# Shaping a minibinder against ClpS

The target is the ATP-dependent Clp protease adapter protein ClpS, from Pseudomonadota.

Target sequence: MSNWKELTESQQGTEELTKERVEEPPRYHVVLLNDDYTPMDFVVEVLRRFFNMDSEKATEIMLTIHYKGKARCGTYSAEIAETKVDQVVRYAAENQHPLQCSMEKA

Starting binder: GDERRRARRRAFRRAAREVLREADRLPSDPDRPPLTDEAREMLRRLLRRARARGNVRNLRFLARVYVRRGHPREFAEILREVLR

Predicted starting complex, target first:
Amino acid sequence: MSNWKELTESQQGTEELTKERVEEPPRYHVVLLNDDYTPMDFVVEVLRRFFNMDSEKATEIMLTIHYKGKARCGTYSAEIAETKVDQVVRYAAENQHPLQCSMEKA
Amino acid sequence: GDERRRARRRAFRRAAREVLREADRLPSDPDRPPLTDEAREMLRRLLRRARARGNVRNLRFLARVYVRRGHPREFAEILREVLR
């Protein structure tokens, strides 16, 4: 009868589960930045189009951008965050707005 | 220069009077709580920024937002304050 082996194996199993959680891939926030030129209604359109926000949420995020200087618009894997940044920057450029978008590690 | 800045200020004031007339015609939503002090300060700062730049597009958008939210009286009050 050797309970210490069972306790050791249980502790090892717990460490492996903790290790698996620590190995999750990094996530990134996509951030919109305020500027003096991009119209508020265009920012709302961007938030609805690329971040799947309804009108009320998009308006709240837009107001936050203007009042606080920036806002997080969503959190994604690195690949998806990069795609979101590219989509926003290209769309803003097509509409001749200098809207800035970046990503930050979560 | 100065003439362009004065023209932008005049256009902003004209748009503001139009917006105020529209807001004054609308009842407040009695079921909607008043704006918090933080929300009022935020709106005040946004309207001051729009005024400084003569940004009529943002002024009109902010008016639509606060009318839709049931706050035409509070919007009008703060805009009047900003214009003084």

Every structure and binding verdict here comes from computation, not from experiment.

## The binder's second and third helices

Q: What does Glu41Lys/Leu62Tyr do to the starting binder, the first baseline?

A: Predicted binding is greatly reduced. In the baseline, binder Glu41 only grazes target Tyr67, while Leu62, on the third helix, rests against target Met40. The variant cannot be placed reliably. Tyrosine may be too bulky beside Met40, but this step cannot separate the swaps.

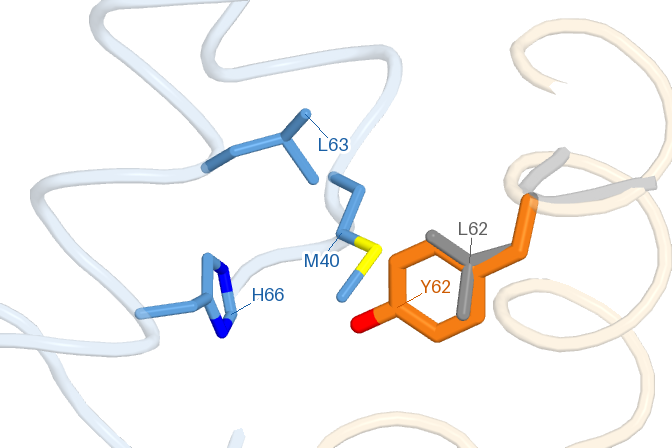
Leu62Tyr overlaid on the baseline pose near target Met40, Leu63 and His66, with the old side chain gray, the new one orange and target residues blue. In every panel, a dashed line is a polar contact in that particular model; only those that persist from model to model count as bonds in the text.

Q: How does Asn58Asp/Phe61Met fare on the third helix?

A: It brings a large predicted loss. Asp58 keeps the hydrogen bond to the target's Met40 backbone and adds one to Asp41's, but sets a negative charge beside that acidic residue. Met61 still touches target Asp41 and Val44, yet misses Met40 and Met62, which the ring reached. The pose shifts, plausibly through repulsion, poorer packing or both.

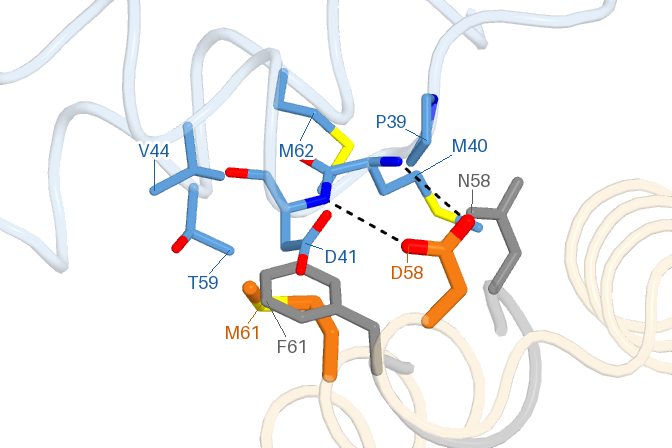
Asn58Asp/Phe61Met with target Pro39, Met40, Asp41, Val44 and Met62.

Q: What follows from Arg45Ala/Arg69Lys?

A: The pair is predicted to be advantageous and becomes the baseline. On the second helix, Ala45 touches target Tyr67 as arginine did, suggesting that a methyl group suffices. Lys69 gives up the salt bridges to target Glu56 and Glu60, so these appear dispensable. The contacts do not explain the gain.

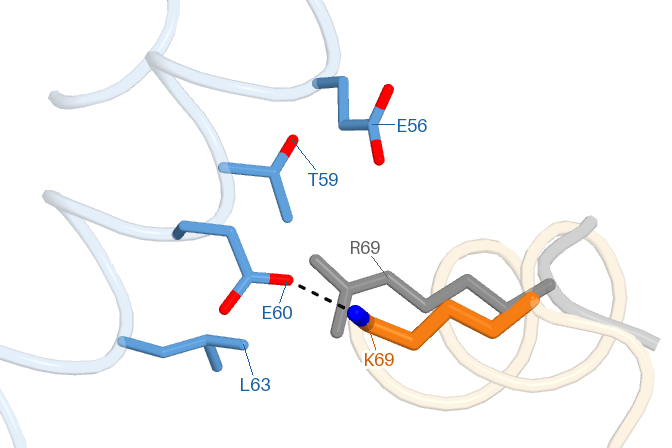
Arg69Lys near target Glu56, Thr59, Glu60 and Leu63.

Q: What is the effect of Met42Val/Arg57Leu/Leu62Ser?

A: The predicted effect is strongly negative, and no dependable pose emerges. In the baseline, Met42 lies against target Leu63 and Tyr67, Arg57 touches target Pro39 and pairs with Asp41, and Leu62 meets Met40. Valine has less reach, leucine has no charge and serine offers little nonpolar surface, so any of them could contribute.

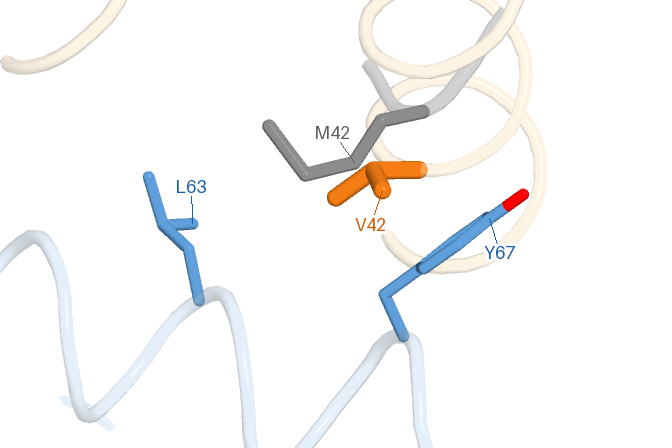
Met42Val beside target Leu63 and Tyr67.

Q: And Met42Tyr/Leu62Ser, which leaves Arg57 alone?

A: This too is predicted to be severely damaging, with the binder's placement unresolved. A rigid ring may fit target Leu63 and Tyr67 less well than flexible methionine. Ser62, shared with the previous step, is also suspect, since it puts a small polar group where leucine met target Met40.

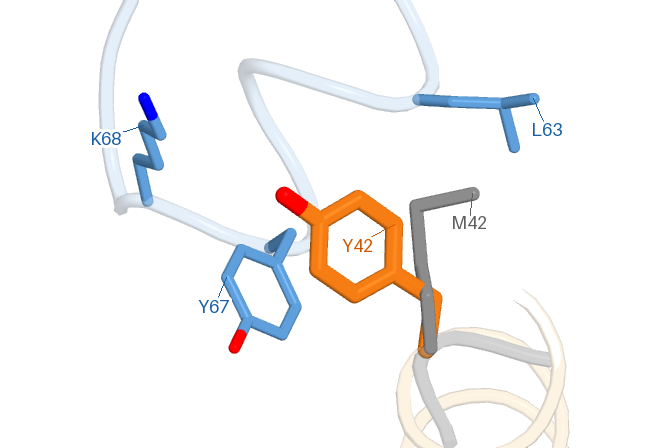
Met42Tyr with target Leu63, Tyr67 and Lys68.

## Around target Met40 and His66

Q: What happens with Leu46Ile alone?

A: Predicted binding is improved, and Ile46 joins the baseline. Leucine at this second-helix position touches target Met40 and His66, whereas isoleucine touches Leu63 and His66. The two have the same size, so the gain probably reflects shape: branching nearer the backbone seems to suit this face of the target's helix.

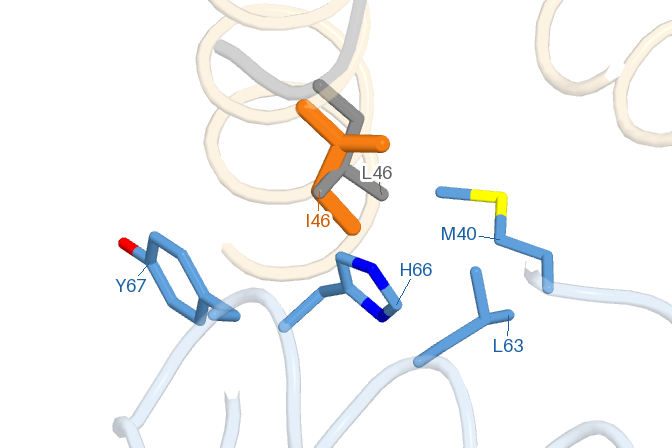
Leu46Ile among target Met40, Leu63, His66 and Tyr67.

Q: How does the new baseline respond to Arg57Lys/Leu62Phe?

A: The result is a large predicted loss, without a trustworthy pose. Lysine retains the charge that paired Arg57 with target Asp41, though not its geometry. Phenylalanine keeps position 62 hydrophobic but may crowd target Met40, as tyrosine might have earlier.

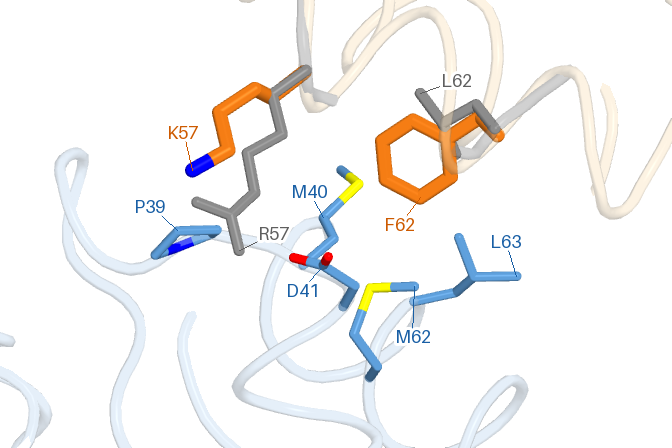
Arg57Lys/Leu62Phe overlaid on the baseline pose near target Pro39, Met40, Asp41, Met62 and Leu63.

Q: What comes of Arg49Ala/Leu62Met?

A: Predicted binding is reduced. Ala49 cannot make arginine's hydrogen bond to the target's His66 backbone and has no lasting contact. Binder Met62 stays against target Met40 and also reaches Leu63, suggesting that a flexible nonpolar chain can fit here. Either swap could carry the cost.

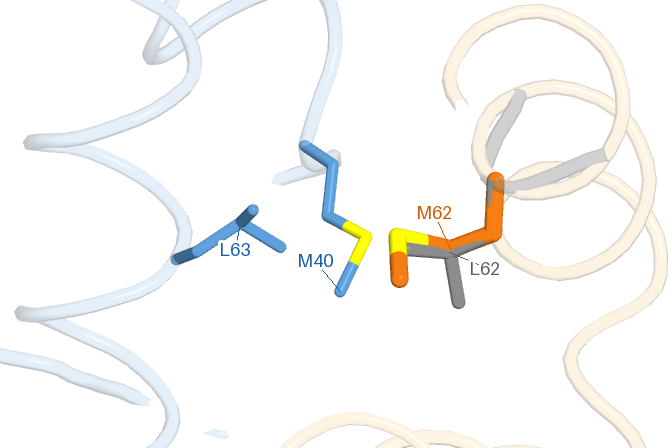
Leu62Met against target Met40 and Leu63.

Q: Where does Asn58Arg/Phe61Lys lead?

A: It leads to a steep predicted loss and no credible placement. Baseline Asn58 hydrogen-bonds to the target's Met40 backbone, and Phe61 spreads over target Met40, Asp41, Val44 and Met62. Positive charges might seem suited to Asp41, but these long chains probably replace neither the short polar contact nor the broad ring.

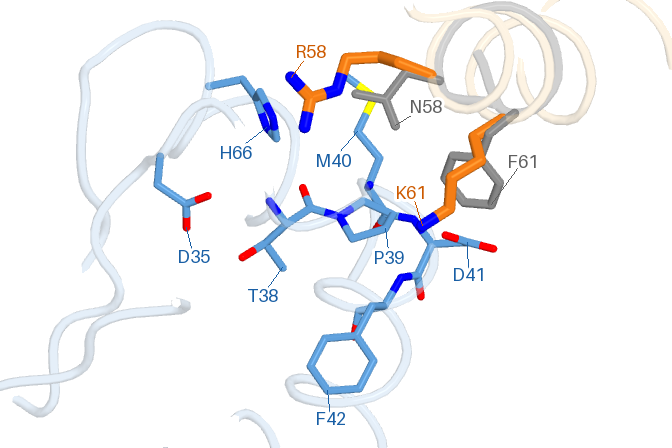
Asn58Arg/Phe61Lys overlaid on the baseline pose around target Thr38, Pro39, Met40 and Asp41.

Q: What does Ala45Ser/Arg49Ile/Arg68Glu do?

A: Its predicted effect is sharply negative. Ser45 still touches target Tyr67, but Ile49 forfeits the bond to the target's His66 backbone. Glu68 loses arginine's faint contact with target Ser55 and Thr59, and Ile46 slips off Leu63. Making the binder less positive near an acidic surface may also hurt, though no swap is isolated.

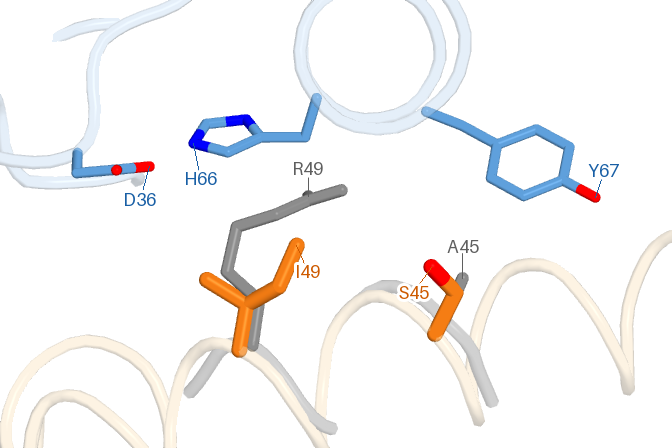
Ala45Ser/Arg49Ile near target Asp36, His66 and Tyr67.

## The target's Asp36 to Pro39 loop and the Tyr67 edge

Q: How does Ala50Leu/Arg53Phe/Arg57Tyr compare with the baseline?

A: It gives a predicted gain, and all three swaps are carried forward. Leu50 reaches target Met40, where alanine made no lasting contact. Phe53 trades a salt bridge with target Asp36 for packing against both Asp36 and Tyr37. Tyr57 lies on target Pro39 and Asp41, replacing the salt bridge to Asp41 with a hydrogen bond.

Elsewhere, Ile46 gains target Tyr67, Asn55 bonds to the target's Asp36 backbone and Asn58 gains Pro39, while Phe61 leaves target Met62. Broader packing probably outweighs the lost charge pairs, but the credit belongs to the set.

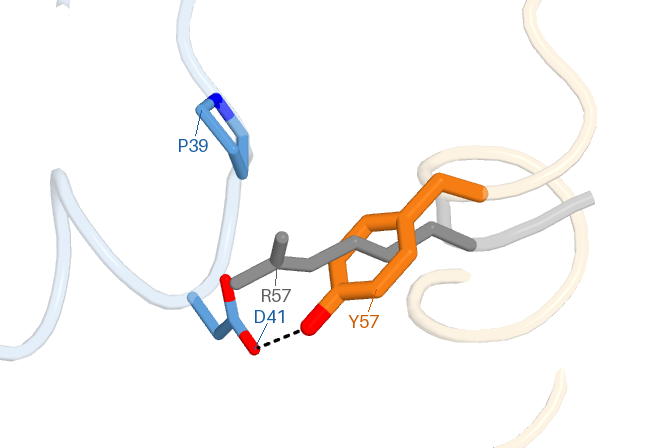
Arg57Tyr beside target Pro39 and Asp41.

Q: What about Met42Phe/Phe53Arg?

A: The pair is predicted to be highly damaging. Phe42 adds target Thr64 to its contacts with Leu63 and Tyr67. Arg53 recovers the salt bridge with target Asp36 but leaves Tyr37, and the contacts just gained by binder Ile46, Asn55 and Asn58 disappear. A restored charge pair does not guarantee a better overall fit.

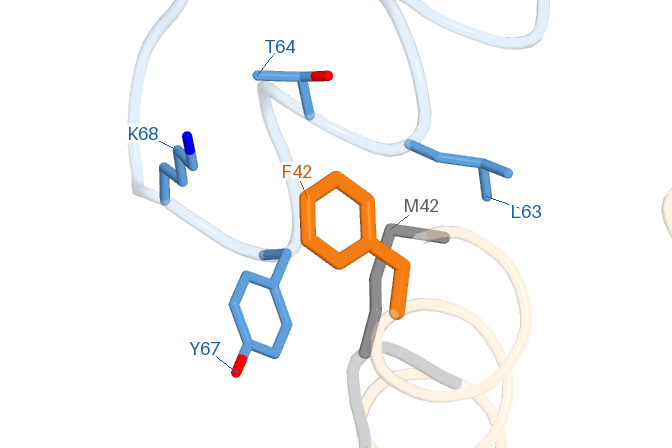
Met42Phe with target Leu63, Thr64, Tyr67 and Lys68.

Q: What does Asn58Phe do by itself?

A: Predicted binding is drastically reduced, and the pose becomes uncertain. Asparagine nestles against target Pro39 and Met40 and bonds to the Met40 backbone. Phenylalanine cannot make that side-chain bond and probably lacks room. Because the swap stands alone, it shows directly that this position is sensitive.

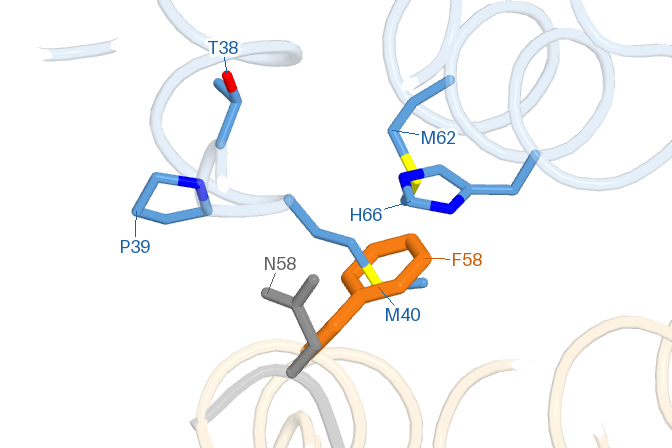
Asn58Phe overlaid on the baseline pose near target Thr38, Pro39, Met40, Met62 and His66.

Q: How does Met42Phe/Phe53Met turn out?

A: The predicted loss is large. Met53 preserves the contacts with target Asp36 and Tyr37, but Phe42 holds only Tyr67, and Ile46 loses that residue. Ile46 does so in both Phe42 variants, hinting that the ring disturbs its neighbor, although position 53 changes each time too.

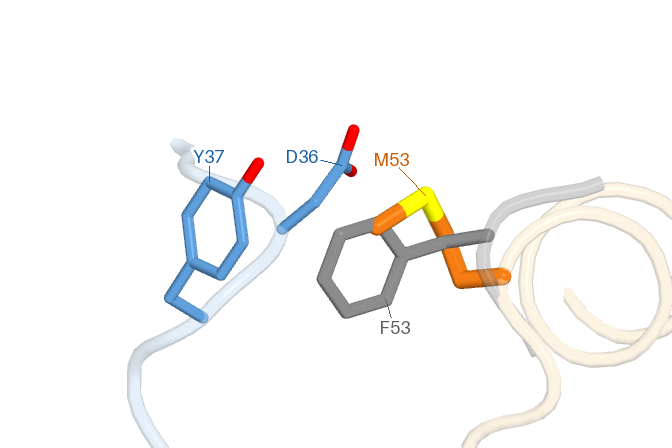
Phe53Met against target Asp36 and Tyr37.

## From the central patch to the binder's outer surface

Q: What is the outcome of Leu50Ala/Val65Met?

A: The predicted effect is heavily negative. Ala50 gives up target Met40, while Met65 keeps valine's contact with target Thr59 and extends to Leu63. Asn58 loses target Pro39 and Phe61 loses Val44. Either the gap beside Met40 or the added length at 65 could unsettle the third helix.

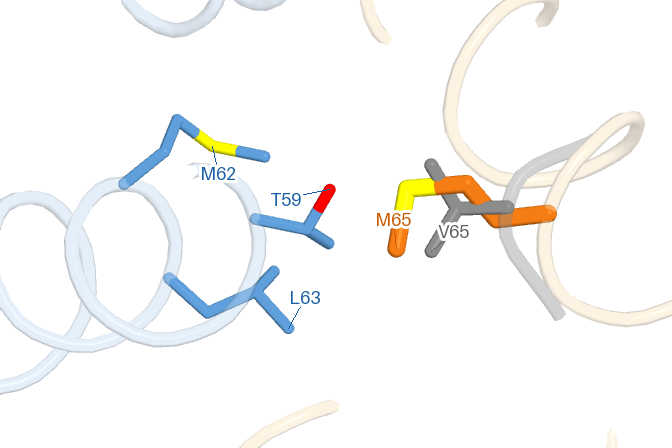
Val65Met near target Thr59, Met62 and Leu63.

Q: What does Arg49Lys do alone?

A: It is predicted to be tolerated, with no clear gain, so the baseline keeps arginine. Arg49 by now only brushes target Asn34 and Asp36. Lysine bonds to the target's His66 backbone, while Asn58 loses Pro39. These differences may cancel, or that bond may matter less than the long, positive side chain both residues offer.

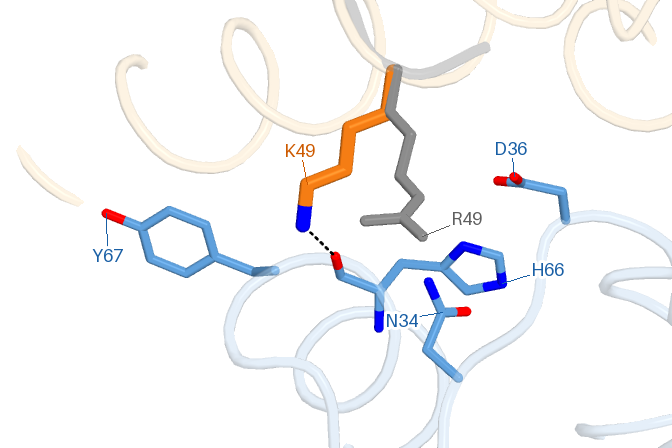
Arg49Lys among target Asn34, Asp36, His66 and Tyr67.

Q: How does Glu41Val/Leu62Lys perform?

A: Predicted binding is greatly reduced, and no convincing complex forms. Binder Glu41 has only a glancing contact with target Tyr67, so suspicion falls more on Lys62, which would put a charge against the nonpolar side chain of target Met40.

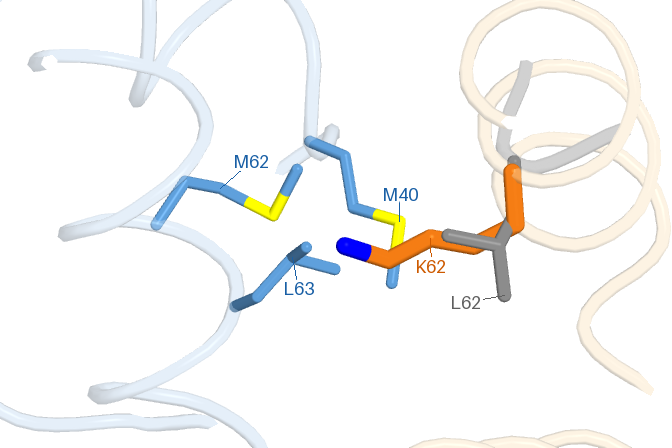
Leu62Lys overlaid on the baseline pose beside target Met40, Met62 and Leu63.

Q: What results from Met42Tyr/Ile46Val/Asn58Val?

A: A large predicted loss results, again without a reliable pose. Tyr42 adds bulk where methionine meets target Leu63 and Tyr67. Val46 shortens the chain touching target Leu63, His66 and Tyr67, and Val58 has no polar group for the target's Met40 backbone. Their shares cannot be separated.

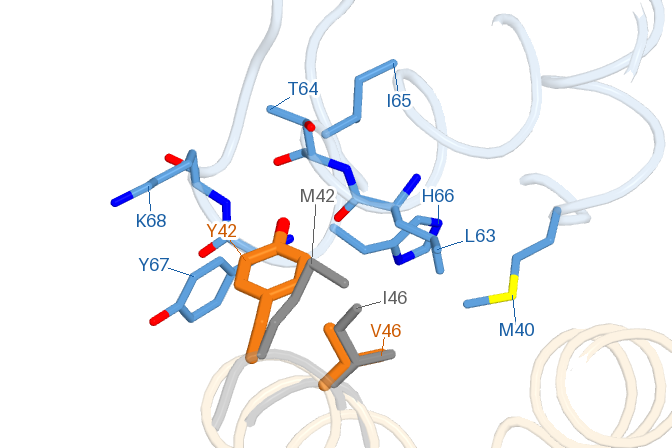
Met42Tyr/Ile46Val overlaid on the baseline pose near target Met40, Leu63, His66 and Tyr67.

Q: What does Glu3Ala/Ala39Glu do on the first and second helices?

A: Predicted binding is essentially unchanged, and the baseline stays. Neither binder position has a lasting target contact before or after, which probably explains why moving a negative charge between them matters so little.

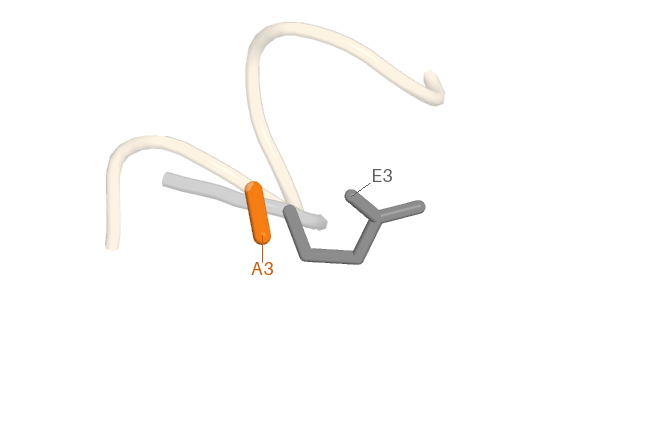
Glu3Ala, with no target residue close enough to be drawn.

## What ClpS wants from a binder

The best design carries Arg45Ala/Leu46Ile/Ala50Leu/Arg53Phe/Arg57Tyr/Arg69Lys. Its interface is confidently modelled, and its predicted binding is far better than the starting binder's.

Final binder: GDERRRARRRAFRRAAREVLREADRLPSDPDRPPLTDEAREMLRAILRRLRAFGNVYNLRFLARVYVRKGHPREFAEILREVLR

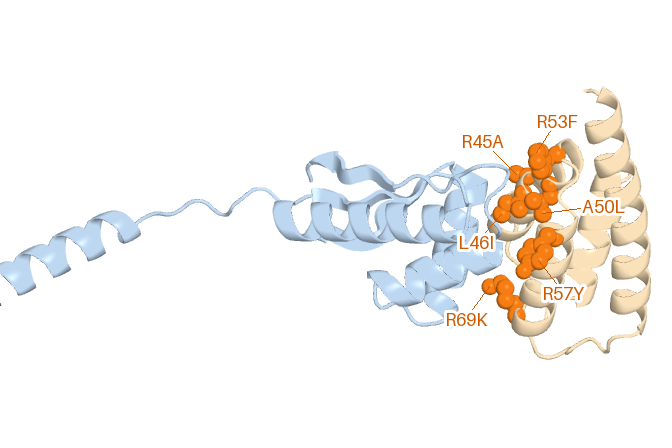
The final complex, with the target pale blue, the binder pale orange and side chains that differ from the start as orange spheres.

The predictions favor enclosing target Met40 with aliphatic Leu50 and Leu62 and the ring of Phe61, while small, neutral Asn58 bonds to its backbone. Along the target's helix, they favor flexible Met42 and branched Ile46 against Leu63 and Tyr67, with Ala45 sufficient at Tyr67 and compact Val65 on Thr59. From target Asp36 to Asp41, they prefer aromatic Phe53 and Tyr57, introduced together with Leu50, over the original arginines, with Asn55 bonding to the Asp36 backbone. Binder position 49 accepts arginine or lysine.

The predictions disfavor bulk or charge at binder position 58, charged, small polar or aromatic residues at 62, rings at 42 and loss of the ring at 61. Only Asn58Phe among these is tested alone, so the other warnings are less certain. Overall, the modelled interface rewards well-shaped packing and well-placed hydrogen bonds more than salt bridges.